Interviewer: The target is a PPM-type phosphatase domain-containing protein from Planctomycetia: MIQTYTFSAAGGHAVNEDAFVLCPTTDRGAWIVALADGQGGRAGGARAAQLACDVTTQHVTRGESLDWVEILTRADLAVAQDREAGFTTLIGLCVRADRVVGASCGDSAAVVMCGDQAPRVLTSRQYKNPPVGCGDASFVPFEMKLTVPWKLLAITDGVWKYAGWEHVWDCVARLSGTELIAELQSAARLALTGEFQDDFTVVLLENE

The starting minibinder is: RRPPRPVSFPRPPNALEGGESRYLLPLGPDRFLRISAVIEGDVVHLTVRDSDDDDDDDDDDEVAALATEFVQRVLGQ

Modelled complex:
């Protein structure tokens, strides 16, 4: 059974411009994940991220498309048409016990580790520009076969930038569940204040 | 458009304190619940929105119960 663990908190801004949505499939055999890191400051980035995640998960639950590039393209168009939305990154994926399929745009990251194998970055080929909200964002699809046990970690740049990729790799290799997220938080928080320097979002799915 | 229905329940021992989590729970073809879960201290606060644009307030208690059961299972209750 796939277990889910999440944490998201604002950085030095009043409004958290990160967003994510988790959606179980009807058969409960998989999870749909959308993760977005809003850009443009103020409420516009938060609105873009939230809208992108909502449109992504809504289209998948309606069964209108099985192509992740097409699904995320619809989210891009919806954000572009919203007068108050800014821009955002976007990862959309569906993960089952034996595979993950998705697409992405931006610099948020999805990482998978199966058993003792080295972690792999699913999103390594993505483009940062143009961002979601421009109406012409480019999404790079990904697909990977999974073998149990595995961990899938989806993170915004407030995680990998401040905890550091080497530490993220170490955490994924050594830790699970709430302990993994707690260690990433500790690494990213300022020692004196306990605050995050940027919005911090982690979505972790595990299958043992 | 109806306002979201607030619900709260005690935080499970394995749930992380702080932050906000969001879920989309499908209830059927074209019907889903949007659930926002905020953990503050020892309490989980849910805000639940039903995709069905209805005025039927008899379903509000059932919707709140479905969302609560779902989030409790996700958080390890």
């Amino acid at each position: 059974m796939i277990q889910t663990y999440t944490f998201s908190a604002a950085g030095g801004h009043a409004v958290n411009e990160d967003a994510f949505v988790l959606c179980p499939t009807t058969d409960r055999g998989a999870w749909i994940v959308a993760l977005a890191d809003g850009q443009g400051g103020r409420a516009g980035g938060a609105r873009a991220a939230q809208l992108a995640c909502d449109v992504t998960t809504q289209h998948v639950t309606r069964g209108e498309s099985l192509d992740w590039v097409e699904i995320l393209t619809r989210a891009d168009l919806a954000v572009a048409q919203d007068r108050e939305a800014g821009f955002t990154t976007l990862i959309g994926l569906c993960v089952r016990a034996d595979r993950v399929v998705g697409a992405s745009c931006g610099d948020s990251a999805a990482v998978v580790m199966c058993g003792d194998q080295a972690p792999r970055v699913l999103t390594s080929r993505q483009y940062k520009n143009p961002p979601v909200g421009c109406g012409d964002a480019s999404f790079v699809p990904f697909e990977m076969k999974l073998t149990v046990p595995w961990k899938l970690l989806a993170i915004t740049d407030g995680v990998w930038k401040y905890a550091g990729w080497e530490h993220v790799w170490d955490c994924v290799a050594r830790l699970s569940g709430t302990e993994l997220i707690a260690e990433l938080q500790s690494a990213a928080r300022l020692a004196l204040t306990g605050e995050f320097q940027d919005d911090f979002t982690v979505v972790l799915l595990e299958n043992e | 458009r109806r306002p979201p229905r607030p619900v709260s329940f005690p935080r499970p021992p394995n749930a992380l304190e702080g932050g906000e989590s969001r879920y989309l729970l499908p209830l059927g073809p074209d019907r889903f619940l949007r659930i926002s879960a905020v953990i503050e201290g020892d309490v989980v606060h849910l805000t639940v929105r039903d995709s069905d644009d209805d005025d039927d307030d008899d379903d509000d208690d059932e919707v709140a119960a479905l969302a609560t059961e779902f989030v409790q299972r996700v958080l390890g209750q």

All structures and binding outcomes here are computed predictions, and none has been measured.

The first mutant changes the binder by Leu16→Ala and Glu20→Asp. Leu16 rests against target Thr178 and Ile181, and Glu20 pairs backbones with target Ser8. Is predicted binding up, down or flat?

Designer: Down. Both new residues only graze the target, so the lost packing, the lost hydrogen bond or both may be responsible.

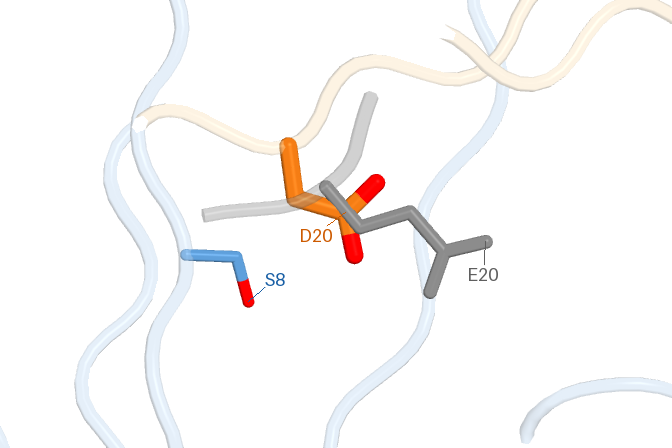
Glu20→Asp beside target Ser8, with the old side chain gray, the new one orange and target residues blue. These views use one predicted model apiece and draw its polar contacts as dashes; a bond that most other predictions lack is treated as absent in the text.

Interviewer: Binder Phe32 touches target Gln58, and binder Arg34 forms a salt bridge with target Asp54. Tighter or looser after Phe32→Met and Arg34→Ala?

Designer: Looser, as modelled. Met32 meets target Thr61 instead, and Ala34 has no stable partner, probably loosening the hold on this target helix.

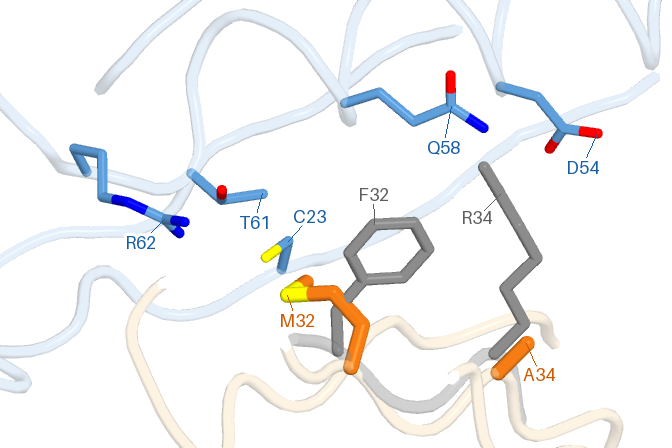
Phe32→Met and Arg34→Ala near target Asp54, Gln58 and Thr61.

Interviewer: Binder Tyr23 lies against target Leu22. Does Tyr23→Val, with Arg34→Tyr at the salt bridge, weaken or strengthen the association?

Designer: It greatly weakens the predicted association. No reliable bound arrangement emerges, so contacts cannot explain why.

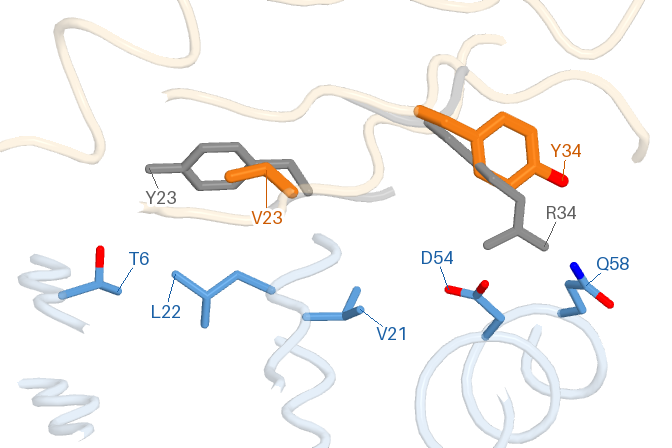
Arg34→Tyr and Tyr23→Val with target Leu22, Asp54 and Gln58.

Interviewer: Binder Arg22 pairs backbones with target Leu22. Would Arg22→Met, plus Phe32→Glu beside target Gln58, hurt the grip?

Designer: Yes, predicted binding falls sharply. Met22 keeps the pairing and touches target Val21, while Glu32 makes no lasting contact. Glutamate probably cannot replace the ring's packing.

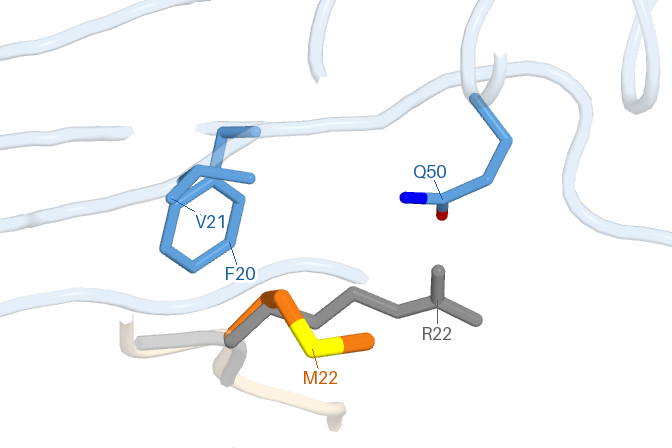
Arg22→Met near target Phe20, Val21 and Gln50.

Interviewer: Binder Ser21 hydrogen-bonds to target Thr6. With Ser21→Trp, and Arg34→Asn at the salt bridge, would binding get stronger?

Designer: No, it is predicted to weaken greatly. The binder cannot be placed reliably, so crowding by tryptophan and loss of arginine's charge are only possible causes.

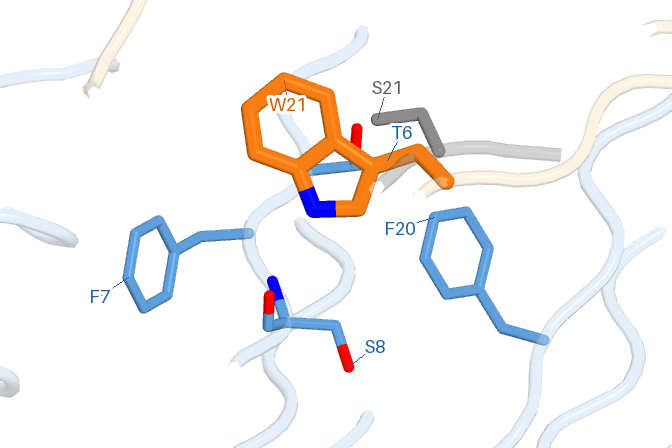
Ser21→Trp with target Thr6, Phe7, Ser8 and Phe20.

Interviewer: Take Arg22→Met with Phe32→Gln, at the contacts with target Leu22 and Gln58. Up, down or flat?

Designer: Down, in the prediction. Met22 behaves as before, Gln32 hydrogen-bonds to target Thr61, and binder Arg34 loses its packing against target Asp54. The drop is smaller than with Glu32, suggesting that negative charge there carries an extra cost.

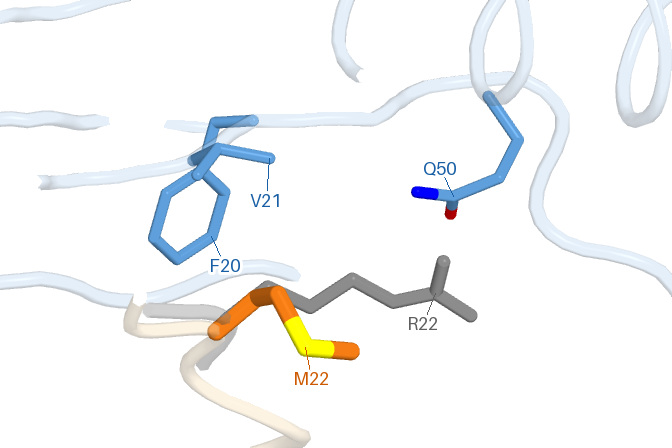
Arg22→Met beside target Phe20, Val21 and Gln50.

Interviewer: Binder Gly19, in a loop, brushes target Phe7 and Ser8. Tighter or looser after Gly19→Leu, with Tyr23→Val beside target Leu22?

Designer: Much looser, by prediction. There is no dependable bound structure, and neither change can be singled out.

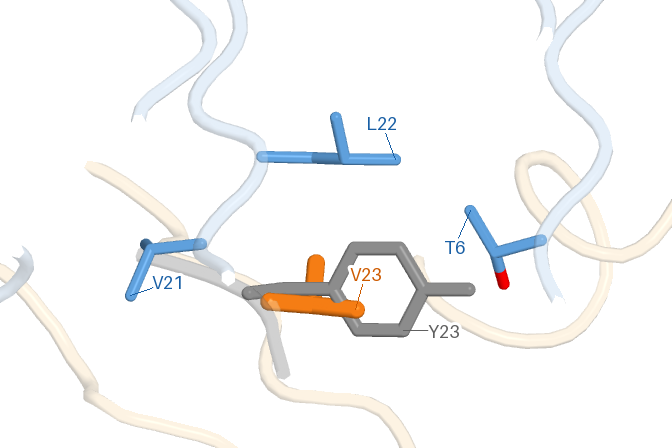
Tyr23→Val, laid onto the earlier design's pose, near target Thr6, Val21 and Leu22.

Interviewer: Binder Glu17 grazes target Phe7. Binder Leu24 pairs backbones with target Leu22 and touches its Cys23 and Thr57. Do Glu17→Asp and Leu24→Met weaken or strengthen the association?

Designer: They strengthen it in the model, and this becomes the running best. Asp17 still only grazes the target, while Met24 keeps leucine's contacts and adds target Thr61. Methionine's longer, flexible chain plausibly helps, though the changes are not tested separately.

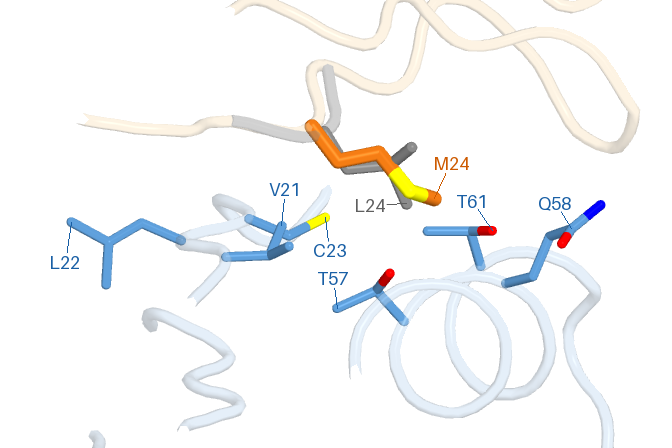
Leu24→Met among target Leu22, Cys23, Thr57 and Thr61.

Interviewer: Binder Val74, in a helix, touches target Trp31, and binder Glu20 pairs with target Ser8. If the running best carried Glu20→Gln and Val74→Leu, would binding get stronger?

Designer: Yes, it is predicted to, and both changes carry forward. Gln20 keeps the pairing, packs against Ser8 and hydrogen-bonds to target Asn16, while Leu74 stays on Trp31. Binder Ser21 gains target Phe20. Binder Arg22 gives up a hydrogen bond to target Gln50 but gains target Val21 and a salt bridge to target Asp54. The whole strand may sit better, through either change or both.

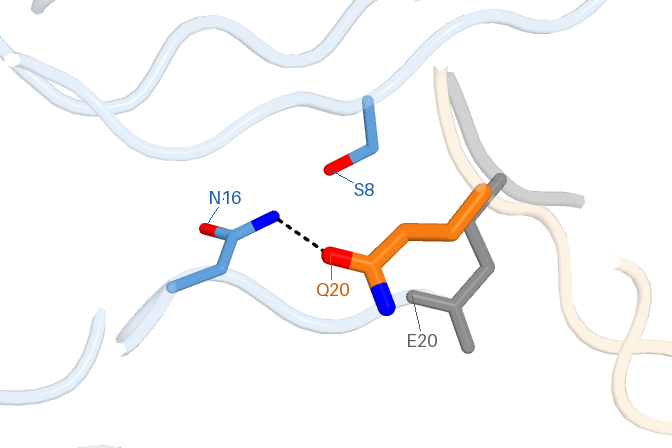
Glu20→Gln beside target Ser8 and Asn16.

Interviewer: Binder Asp58 has no stable target partner, and binder Phe32 meets target Gln58. Up, down or flat after Phe32→Tyr and Asp58→Glu?

Designer: Flat, as computed, so the running best stays. Tyr32 keeps the contact, probably because its ring is similar, and Glu58 remains unengaged. Binder Gln20 loses its bond to target Asn16, which may therefore be dispensable.

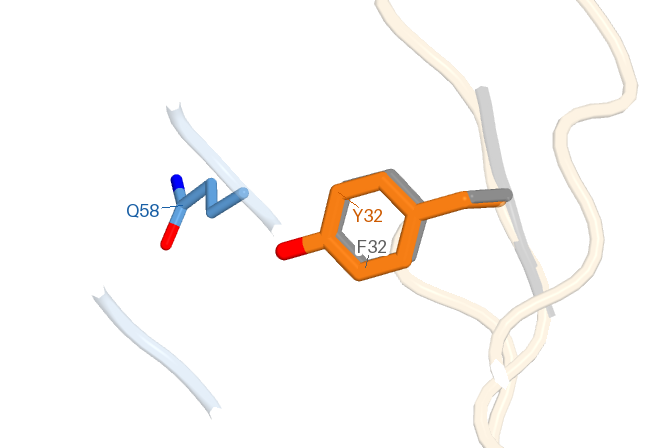
Phe32→Tyr beside target Gln58.

Interviewer: Binder Met24 lies against target Cys23, Thr57, Gln58 and Thr61. Tighter or looser after Met24→Gln, with Gly19→Trp beside target Phe7 and Ser8?

Designer: Far looser, in the model. Trp19 hydrogen-bonds to target Thr6, and Gln24 to target Thr57 and Thr61. However, binder Leu16 loses its packing and binder Gln20 its backbone pairing. New polar bonds, which must compete with water, apparently do not repay those losses.

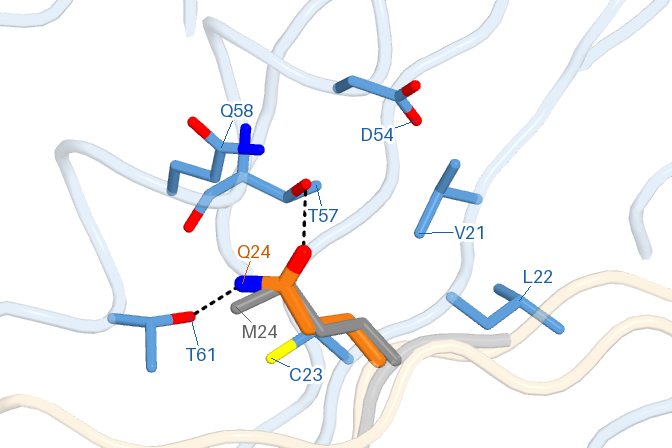
Met24→Gln among target Cys23, Thr57, Gln58 and Thr61.

Interviewer: Do Gln20→Asp, at the contacts with target Ser8 and Asn16, and Phe32→Val, at target Gln58, weaken or strengthen the association?

Designer: They are predicted to weaken it greatly. Asp20 keeps only the backbone pairing, and Val32 has no steady partner. Binder Met24 and Arg34 also lose some packing. Both new side chains may be too short.

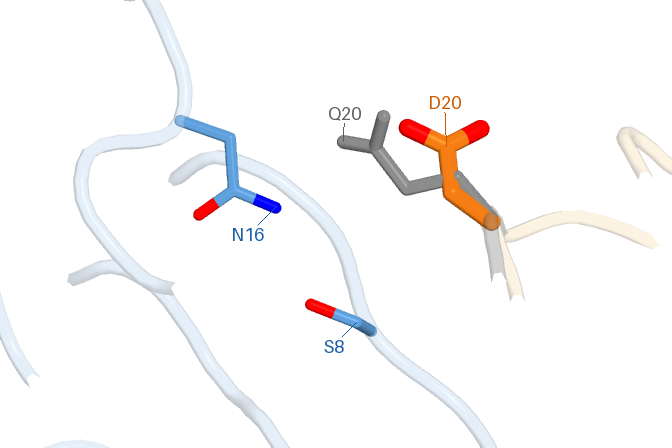
Gln20→Asp beside target Ser8 and Asn16.

Interviewer: Would Phe32→His and Leu74→Phe, at the contacts with target Gln58 and Trp31, hurt the grip?

Designer: Yes, the modelled grip weakens severely. Phe74 keeps Trp31, but His32 makes no lasting contact. Binder Leu16 gains target Phe7, while hydrogen bonds to target Asn16 and Arg28 disappear. Histidine may be too small and polar, or Phe74 too bulky.

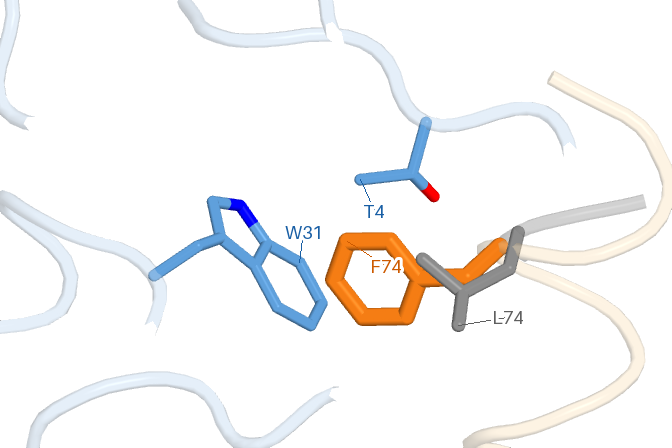
Leu74→Phe near target Thr4 and Trp31.

Interviewer: Binder Leu25 skims target Pro24 and Arg28, as binder Gly19 does target Phe7 and Ser8. With Gly19→Val and Leu25→Lys, would binding get stronger?

Designer: No, it is expected to weaken greatly. No trustworthy placement emerges. Every mutant replacing Gly19 fares much worse, hinting that the loop needs glycine's flexibility, although each carries a second change.

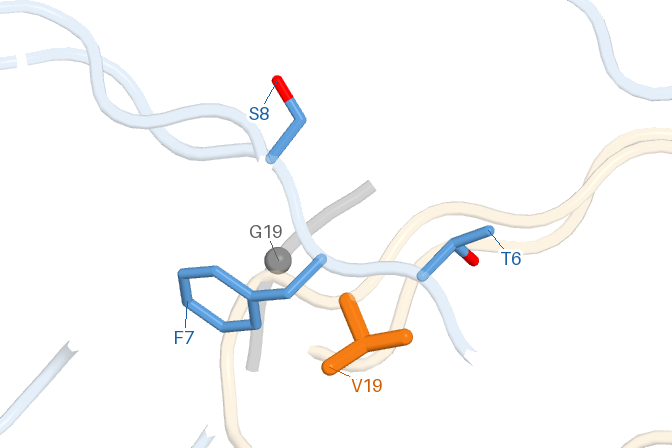
Gly19→Val, laid onto the earlier design's pose, near target Thr6, Phe7 and Ser8.

Interviewer: Binder Gly18 brushes target Phe7. Up, down or flat after Gly18→Glu, with Gln20→Trp at target Ser8 and Asn16?

Designer: Far down, by prediction. Glu18 still only brushes Phe7. Trp20 keeps the Ser8 contacts and touches Asn16 without a hydrogen bond. These small differences do not explain so large a drop.

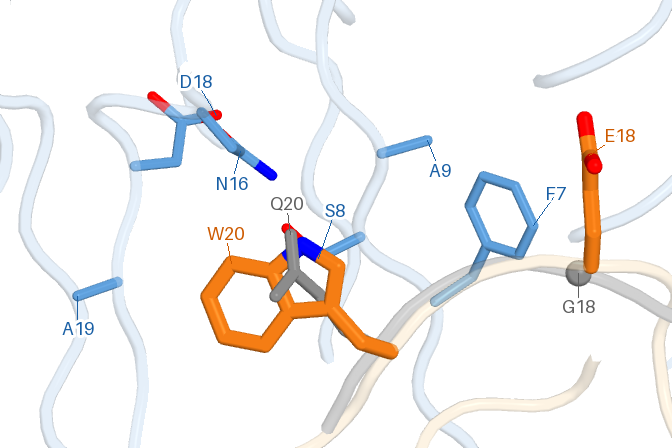
Gln20→Trp and Gly18→Glu near target Phe7, Ser8 and Asn16.

Interviewer: Which design is best overall?

Designer: The one carrying Glu17→Asp, Glu20→Gln, Leu24→Met and Val74→Leu, which has a confidently modelled interface and is predicted to bind far better than the start: RRPPRPVSFPRPPNALDGGQSRYMLPLGPDRFLRISAVIEGDVVHLTVRDSDDDDDDDDDDEVAALATEFVQRLLGQ

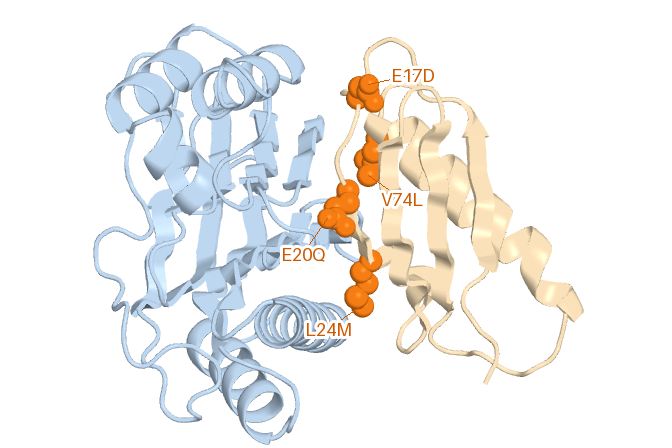
The final complex, with the target pale blue, the binder pale orange and side chains that differ from the start as orange spheres.

Interviewer: What does this target want from a binder?

Designer: The predictions favor a binder strand that pairs backbones with target Ser8 and Leu22. Along it, they favor polar Gln20 reaching target Asn16, small Ser21 at target Thr6, aromatic Tyr23 on target Leu22, and flexible, nonpolar Met24 against the target helix bearing Thr57 and Thr61.

On that helix, target Asp54 suits the binder's positive Arg22 and Arg34, and target Gln58 suits phenylalanine or tyrosine at binder position 32. Nonpolar binder residues complete the interface: Leu16 on target Thr178 and Ile181, Pro26 on target Cys23 and Pro24, and Phe70 and Leu74 on target Trp31.

Because changes come in pairs, individual preferences remain inferences. Still, the predictions argue against replacing binder Gly19 or Arg34, putting aspartate or tryptophan at position 20, losing the six-membered ring at 32, or trading nonpolar packing for extra hydrogen bonds.